# A nanobody against a YCII-related protein from Mobilicoccus

The target is a YCII-related domain-containing protein from Mobilicoccus, or possibly one domain of it.

Target sequence: MAFYVVTYHYRADPRIDEVRPRHREFLATLVERGVLRASGPLVGVEKPAAVLVCEAESAEAVETALADDPFRTEGILERSEITEWNPVIGVFAS

Starting nanobody (VHH): DVQLQESGGGLVQAGGSLRLSCAASGSVSRFIVGGWWRQAPGKEREFVARIFSSGRKYLADSVKGRFTISIDSAENTLALQMNRLKPEDTAVYYCFAFDRRGYWGQGTQVTVSS

Co-folded model of the target and the binder:
């Protein structure tokens, strides 16, 4: 098990507000499964983006878990990145 | 801080029915998802049923047609109706709910005798 920081970068797509409720339901299922530990939008940025903190066996497991996100399947995301993260200090540190 | 409390568990013969309830310290309508999981001795916790605030429901294949999940607004509870119970349904049943955080109940024992 390891931590991963995922960054979502949104297209300027008017459908985002329509899709967001289904996206939130999807994320809740990832919390239920223990995959999603935290998420939220970045504030004060030029282009809309969000961060998700995931816990999984590998980056591939994170990719698989996020594959059905309505933001991905509806084409809302311009791109996303996954980076392994070592939470040395704070509430996620072991 | 939200607390969840399950009730309605017990001993029942195969073919029987039980209704589980999950009470929340706040309104159950605030949750994006509510659900039930179960854990039999020596097994991992497994998904049983989920209901979204939109009204969409999902049930595990092993309980489809036998179990029904609902929100009881009058009692402010998340409910699981379990019909045609089988011995393999024997487990501790846990309520789960999510708004911005996930919450788990303490569990209620369901025992189905043959």
């Amino acid at each position: 098990m390891a931590f991963y920081v995922v960054t979502y970068h949104y297209r300027a797509d008017p459908r985002i507000d329509e899709v967001r409720p289904r996206h939130r339901e999807f994320l809740a299922t990832l919390v239920e499964r223990g995959v999603l530990r935290a998420s939220g939008p970045l504030v004060g940025v030029e282009k809309p983006a969000a961060v998700l903190v995931c816990e999984a066996e590998s980056a591939e497991a994170v990719e698989t878990a996020l594959a059905d996100d309505p933001f991905r399947t509806e084409g809302i995301l311009e791109r996303s990145e996954i980076t392994e993260w070592n939470p040395v200090i704070g509430v996620f540190a072991s | 801080d939200v607390q969840l409390q399950e009730s309605g568990g017990g001993l029942v013969q195969a073919g029987g029915s039980l209704r589980l309830s999950c009470a929340a310290s706040g309104s159950v309508s605030r949750f994006i998802v509510g659900g039930w999981w179960r854990q039999a001795p020596g097994k991992e916790r497994e998904f049983v049923a989920r209901i979204f605030s939109s009204g969409r429901k999902y049930l595990a294949d092993s309980v489809k047609g036998r179990f029904t999940i609902s929100i009881d607004s009058a009692e402010n509870t998340l409910a699981l109706q379990m019909n045609r119970l089988k011995p393999e349904d024997t487990a501790v049943y846990y309520c789960f709910a999510f708004d911005r955080r996930g919450y788990w109940g303490q569990g209620t024992q369901v025992t189905v005798s043959s």

The site comprises the target's helical residues R24, E25, A28, T29, V31, E32 and R33, and loop residue G34. Numbering is sequential along each chain and follows no antibody scheme. Nothing here is measured: structures and outcomes alike are computed predictions.

Initially, binder I32, F52, S54 and R56 gather around target E25, while binder W37, R50 and F96 meet target E32. Binder V33 and F98 cover target A28. Each variant is built from, and compared with, the best design so far, called the incumbent.

## I32L and G102L

Changing I to L at position 32 and G to L at position 102 produces tighter predicted binding than the starting design, and both changes are kept. In CDR1, L32 retains target R24 and E25 and adds A28. In CDR3, L102 rests against target V31, which glycine only grazed. Binder W37 gains target R33, while binder V33 and F96 lose their packing against target A28 and V31, respectively. Better nonpolar coverage by either leucine may explain the gain.

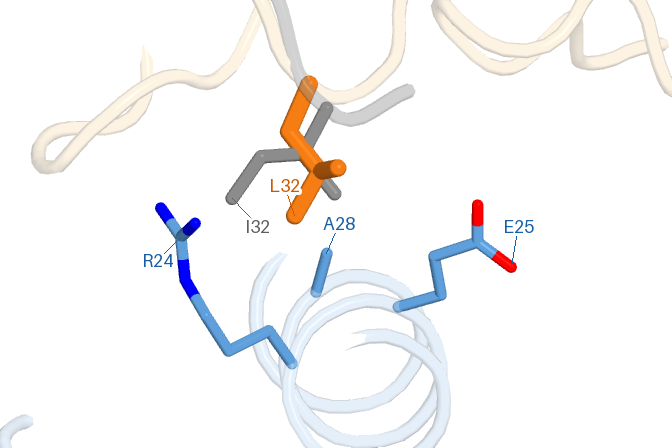
I32L beside target R24, E25 and A28, with the old side chain gray, the new one orange and target residues blue. Throughout, dashed lines are the polar contacts of just the one model drawn; some don't hold up in repeat predictions, and the text doesn't count them.

## Y58T and D99I

Checked in silico, Y to T at position 58 with D to I at position 99 looks like a downgrade. Position 58 in CDR2 makes no stable target contact either way, and position 99 in CDR3 loses only a glancing touch on target R24. The contacts explain little.

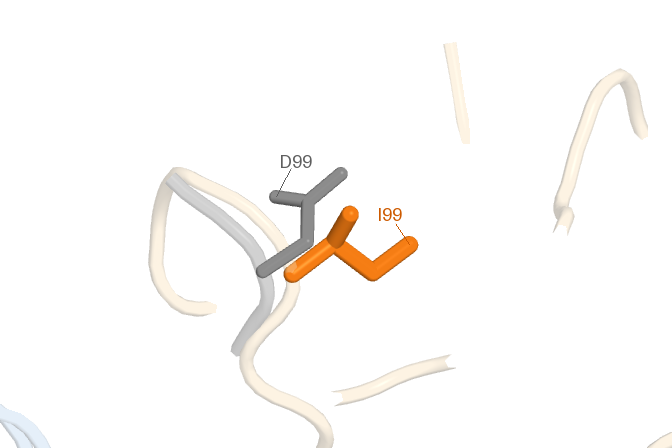
D99I, with no target residue close enough to draw.

## S29D and D99I

With S to D at position 29 and D to I at position 99, the nanobody is predicted to bind worse. Binder position 29 in CDR1 stays off the interface. The faint contact with target R24 disappears again, and binder W37 leaves target R33, but neither loss is a clear cause.

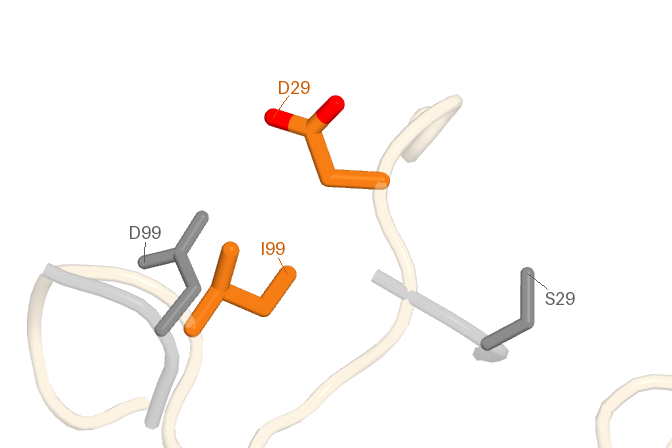
D99I and S29D, with no target residue within drawing range.

## F98L and R100G

Changing F to L at position 98 and R to G at position 100 produces predicted binding about equivalent to the incumbent's, so neither is kept. Leucine covers target A28 and V31 as phenylalanine did, suggesting that this CDR3 contact needs no aromatic ring. Position 100 has no lasting contact, and binder V33 regains target A28.

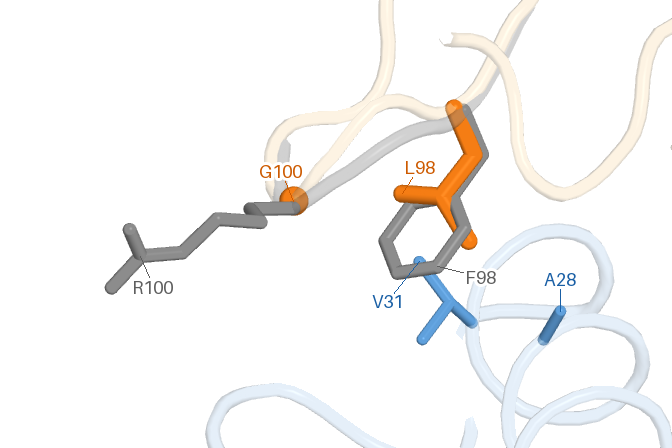
F98L and R100G, with target A28 and V31.

## V33Y, F96Y and F98T

In silico, V to Y at position 33, F to Y at position 96 and F to T at position 98 look like a large downgrade. The original residues meet target A28, V31 and E32, whereas the variant cannot be placed reliably. Crowding in CDR1 or greater polarity in CDR3 could be responsible.

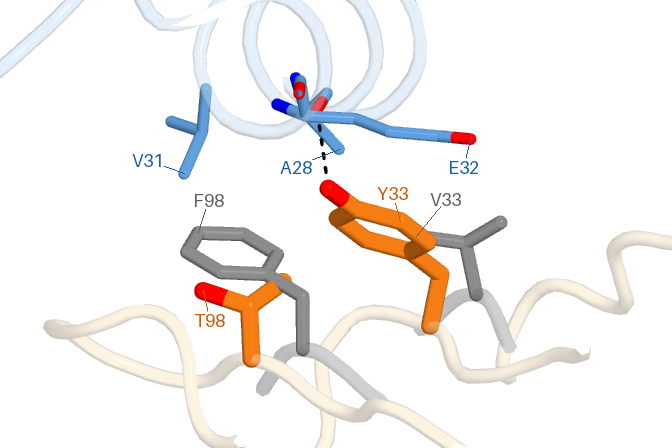
V33Y and F98T, with target A28, V31 and E32.

## F98L and D99I

With F to L at position 98 and D to I at position 99, modelled binding is about the same, and the incumbent stays. L98 again covers target A28 and V31. Binder V33 gains target A28, while binder W37 loses target R33. I99 gives up the marginal contact with target R24, which therefore seems dispensable here.

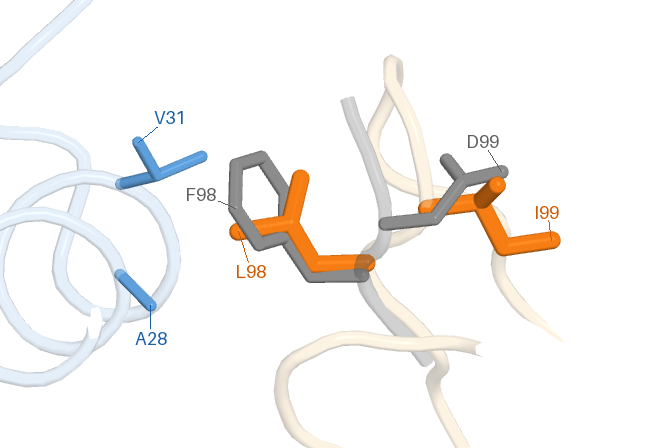
F98L and D99I, with target A28 and V31.

## V33I and R50K

Changing V to I at position 33 and R to K at position 50 produces far looser predicted binding, with no dependable pose. In the incumbent, CDR2 residue R50 lies against target T29 and forms a salt bridge with target E32. Lysine keeps the charge but lacks arginine's broad, flat hydrogen-bonding group. That may matter, as may extra bulk near target A28.

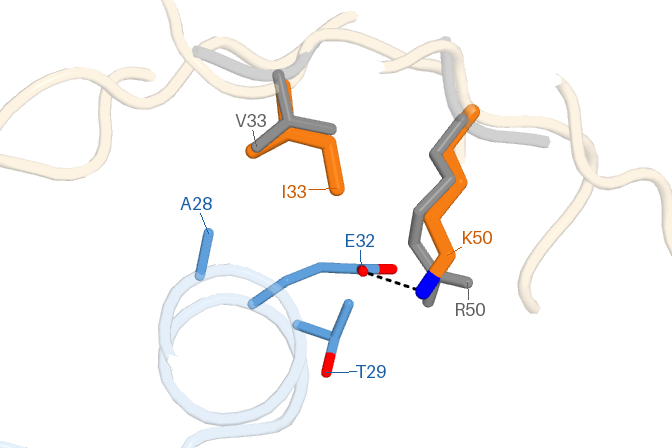
R50K and V33I, with target A28, T29 and E32.

## R50Y, F52K and S54R

Computationally, R to Y at position 50, F to K at position 52 and S to R at position 54 look like a severe downgrade. These CDR2 positions previously met target E25, T29 and E32, and their new placement is uncertain. Added positive residues apparently cannot replace the original salt bridge and aromatic packing.

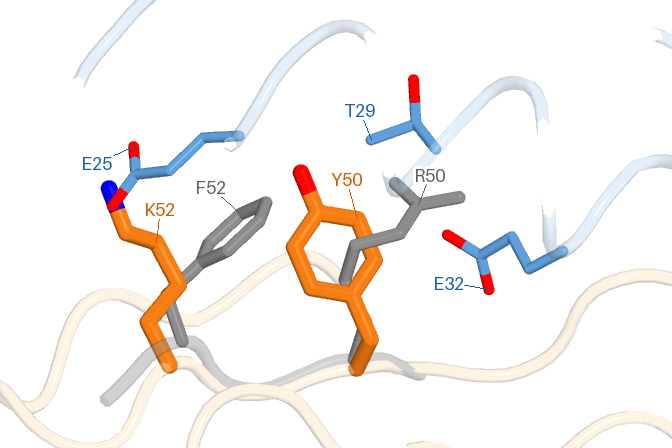
R50Y and F52K laid onto the incumbent's pose, with target E25, T29 and E32.

## F96K and L102F

With F to K at position 96 and L to F at position 102, the nanobody is predicted to bind worse. K96 forms a salt bridge with target E32, F102 spans target V31 and E32, and binder S54 gains a backbone hydrogen bond to target E25. However, framework residue W37 loses its hydrogen bond to target E32 and its contact with R33, and binder R50 leaves target T29. The new contacts may disturb a better arrangement.

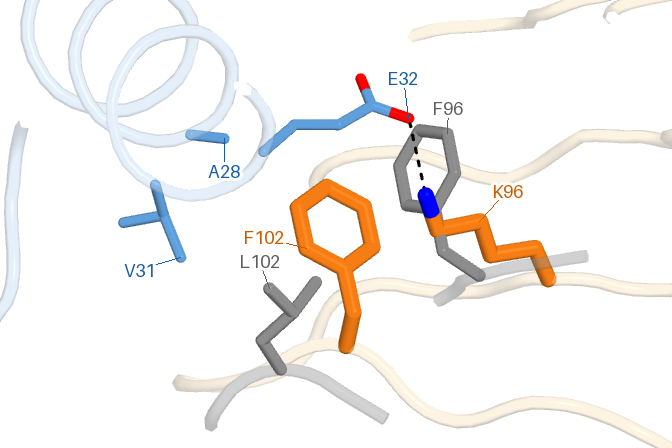
L102F and F96K, with target A28, V31 and E32.

## L32T, F52L and D99G

Changing L to T at position 32, F to L at position 52 and D to G at position 99 produces much looser predicted binding. T32 and G99 lose target R24, L52 loses target T29, and binder R56 loses its salt bridge with target E25. New hydrogen bonds from binder S53 and S54 to that glutamate, and binder V33's return to target A28, seem insufficient compensation.

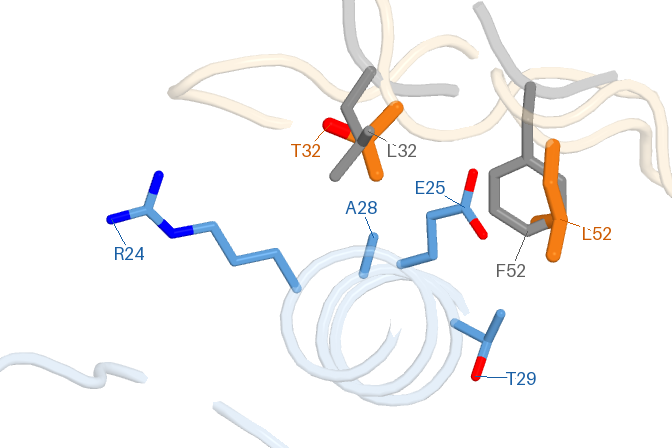
L32T and F52L, with target R24, E25, A28 and T29.

## V33W and R50A

Checked in silico, V to W at position 33 with R to A at position 50 looks like a major downgrade. No trustworthy pose emerges. Alanine cannot form the salt bridge with target E32, and tryptophan may be too large where valine skimmed target A28.

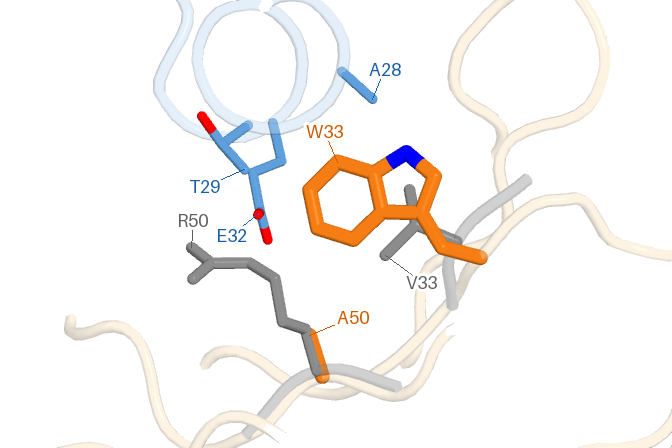
V33W and R50A laid onto the incumbent's pose, with target A28, T29 and E32.

## V28I and Y58T

With V to I at position 28 and Y to T at position 58, the nanobody is predicted to bind better and becomes the incumbent. Neither binder position, in CDR1 and CDR2 respectively, holds a target contact before or after, so contacts leave the gain unexplained. T58 also appeared in a poorer variant, so its value may depend on context.

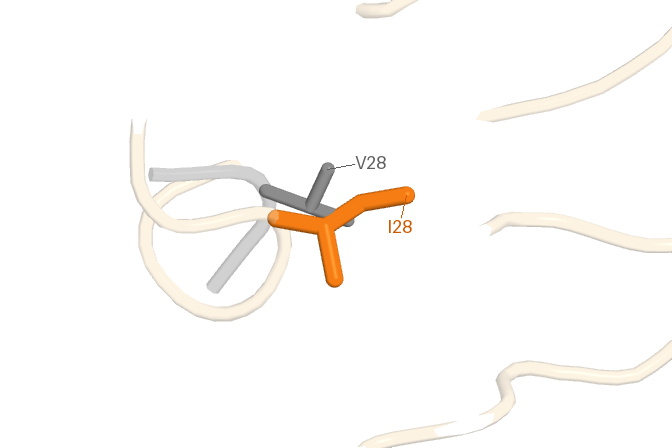
V28I, with no target residue near enough to show.

## R50Y and F98Y

Changing R to Y at position 50 and F to Y at position 98 produces far looser predicted binding than the incumbent, and the pose is uncertain. Y50 removes the charge that paired with target E32, while Y98 adds a hydroxyl to the ring that covered nonpolar target A28 and V31. Either could be costly.

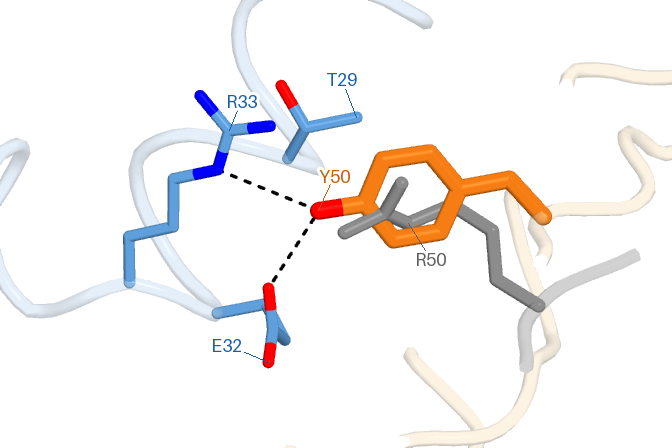
R50Y, with target T29, E32 and R33.

## S54Y and F98I

In silico, S to Y at position 54 with F to I at position 98 looks like a large downgrade. Tyrosine loses serine's hydrogen bond to target E25, while I98 retains target A28 and V31 and adds E32. The lost bond or isoleucine's branching near the backbone may be responsible.

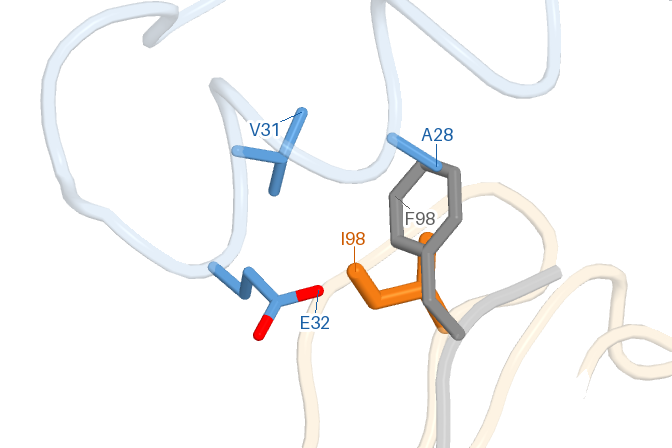
F98I, with target A28, V31 and E32.

## L32R and R50H

With L to R at position 32 and R to H at position 50, the nanobody is predicted to bind far worse and has no reliable placement. Arginine may be repelled by target R24, against which leucine packed. Histidine, shorter and mostly neutral, probably cannot sustain the salt bridge with target E32.

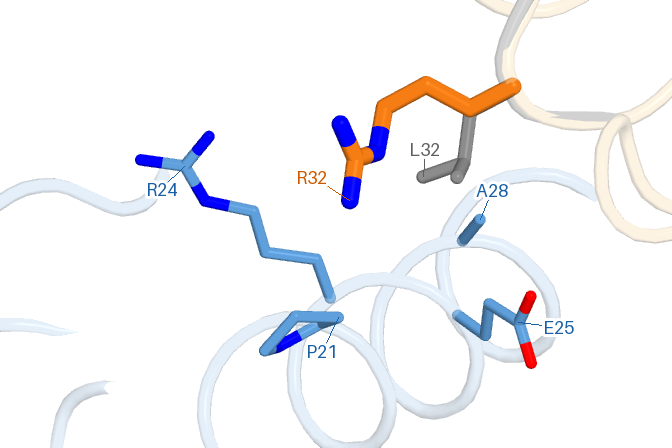
L32R laid onto the incumbent's pose, with target P21, R24, E25 and A28.

## S29D, G34M and F98L

Changing S to D at position 29, G to M at position 34 and F to L at position 98 produces tighter predicted binding, and all are carried forward. L98 preserves contact with target A28 and V31, binder D29 and M34 in CDR1 make no persistent contact, and binder L32 loses target E25. These contacts do not explain the gain. Only M34 is previously untried, but no variant isolates it.

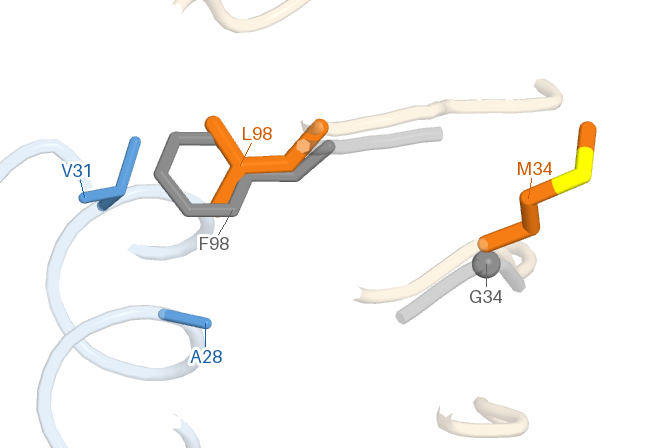
F98L and G34M, with target A28 and V31.

## K57I and L102I

Checked in silico, K to I at position 57 with L to I at position 102 looks like an upgrade, and both are kept. Position 57 in CDR2 stays off the interface, while I102 holds target V31 and also reaches E32. Isoleucine may fit this surface better, though its contribution cannot be separated.

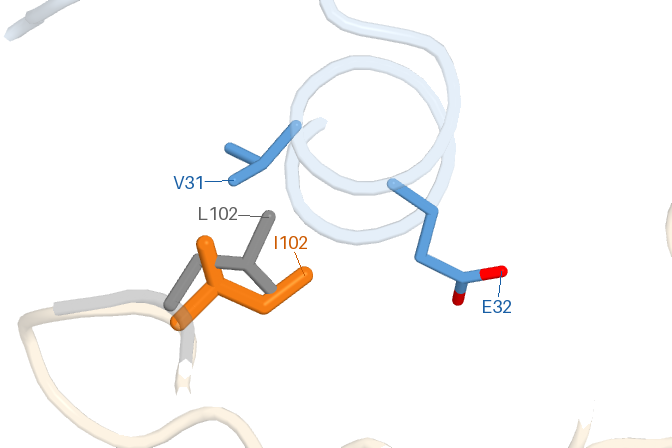
L102I, with target V31 and E32.

## The final design and what the target favors

This last incumbent is the best design overall, predicted to bind far better than the start, with a confidently modelled interface.

Final sequence: DVQLQESGGGLVQAGGSLRLSCAASGSIDRFLVMGWWRQAPGKEREFVARIFSSGRITLADSVKGRFTISIDSAENTLALQMNRLKPEDTAVYYCFALDRRIYWGQGTQVTVSS

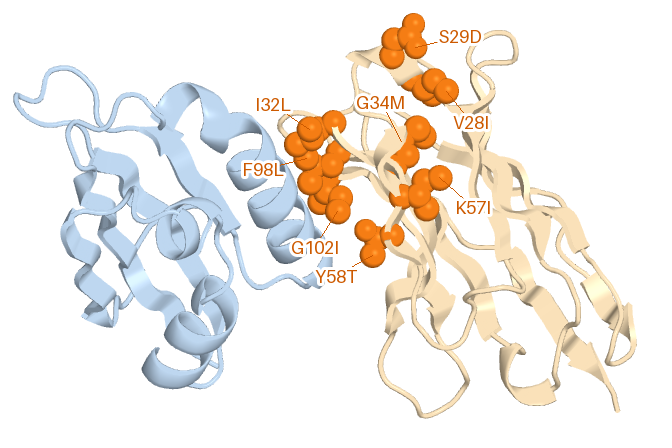
The final complex, with the target pale blue, the binder pale orange and side chains that differ from the start as orange spheres.

The predictions favor polar partners for the target's glutamates, with nonpolar packing between them. Target E32 takes a salt bridge from binder R50, a hydrogen bond from W37, packing from F96 and a hydrogen bond to its backbone from framework R45. Target E25 pairs with the binder's small polar S54 and positive R56, beside aromatic F52. Aliphatic side chains suit the rest: binder L32 on target R24, L98 on A28 and V31, and I102 on V31 and E32.

Above all, the predictions favor retaining binder R50, since every variant replacing it loses a reliable pose. They also discourage enlarging binder V33 or S54, replacing F52 or F96, and placing polar residues at binder positions 32 or 98. Each of these cautions is inferred from combined changes.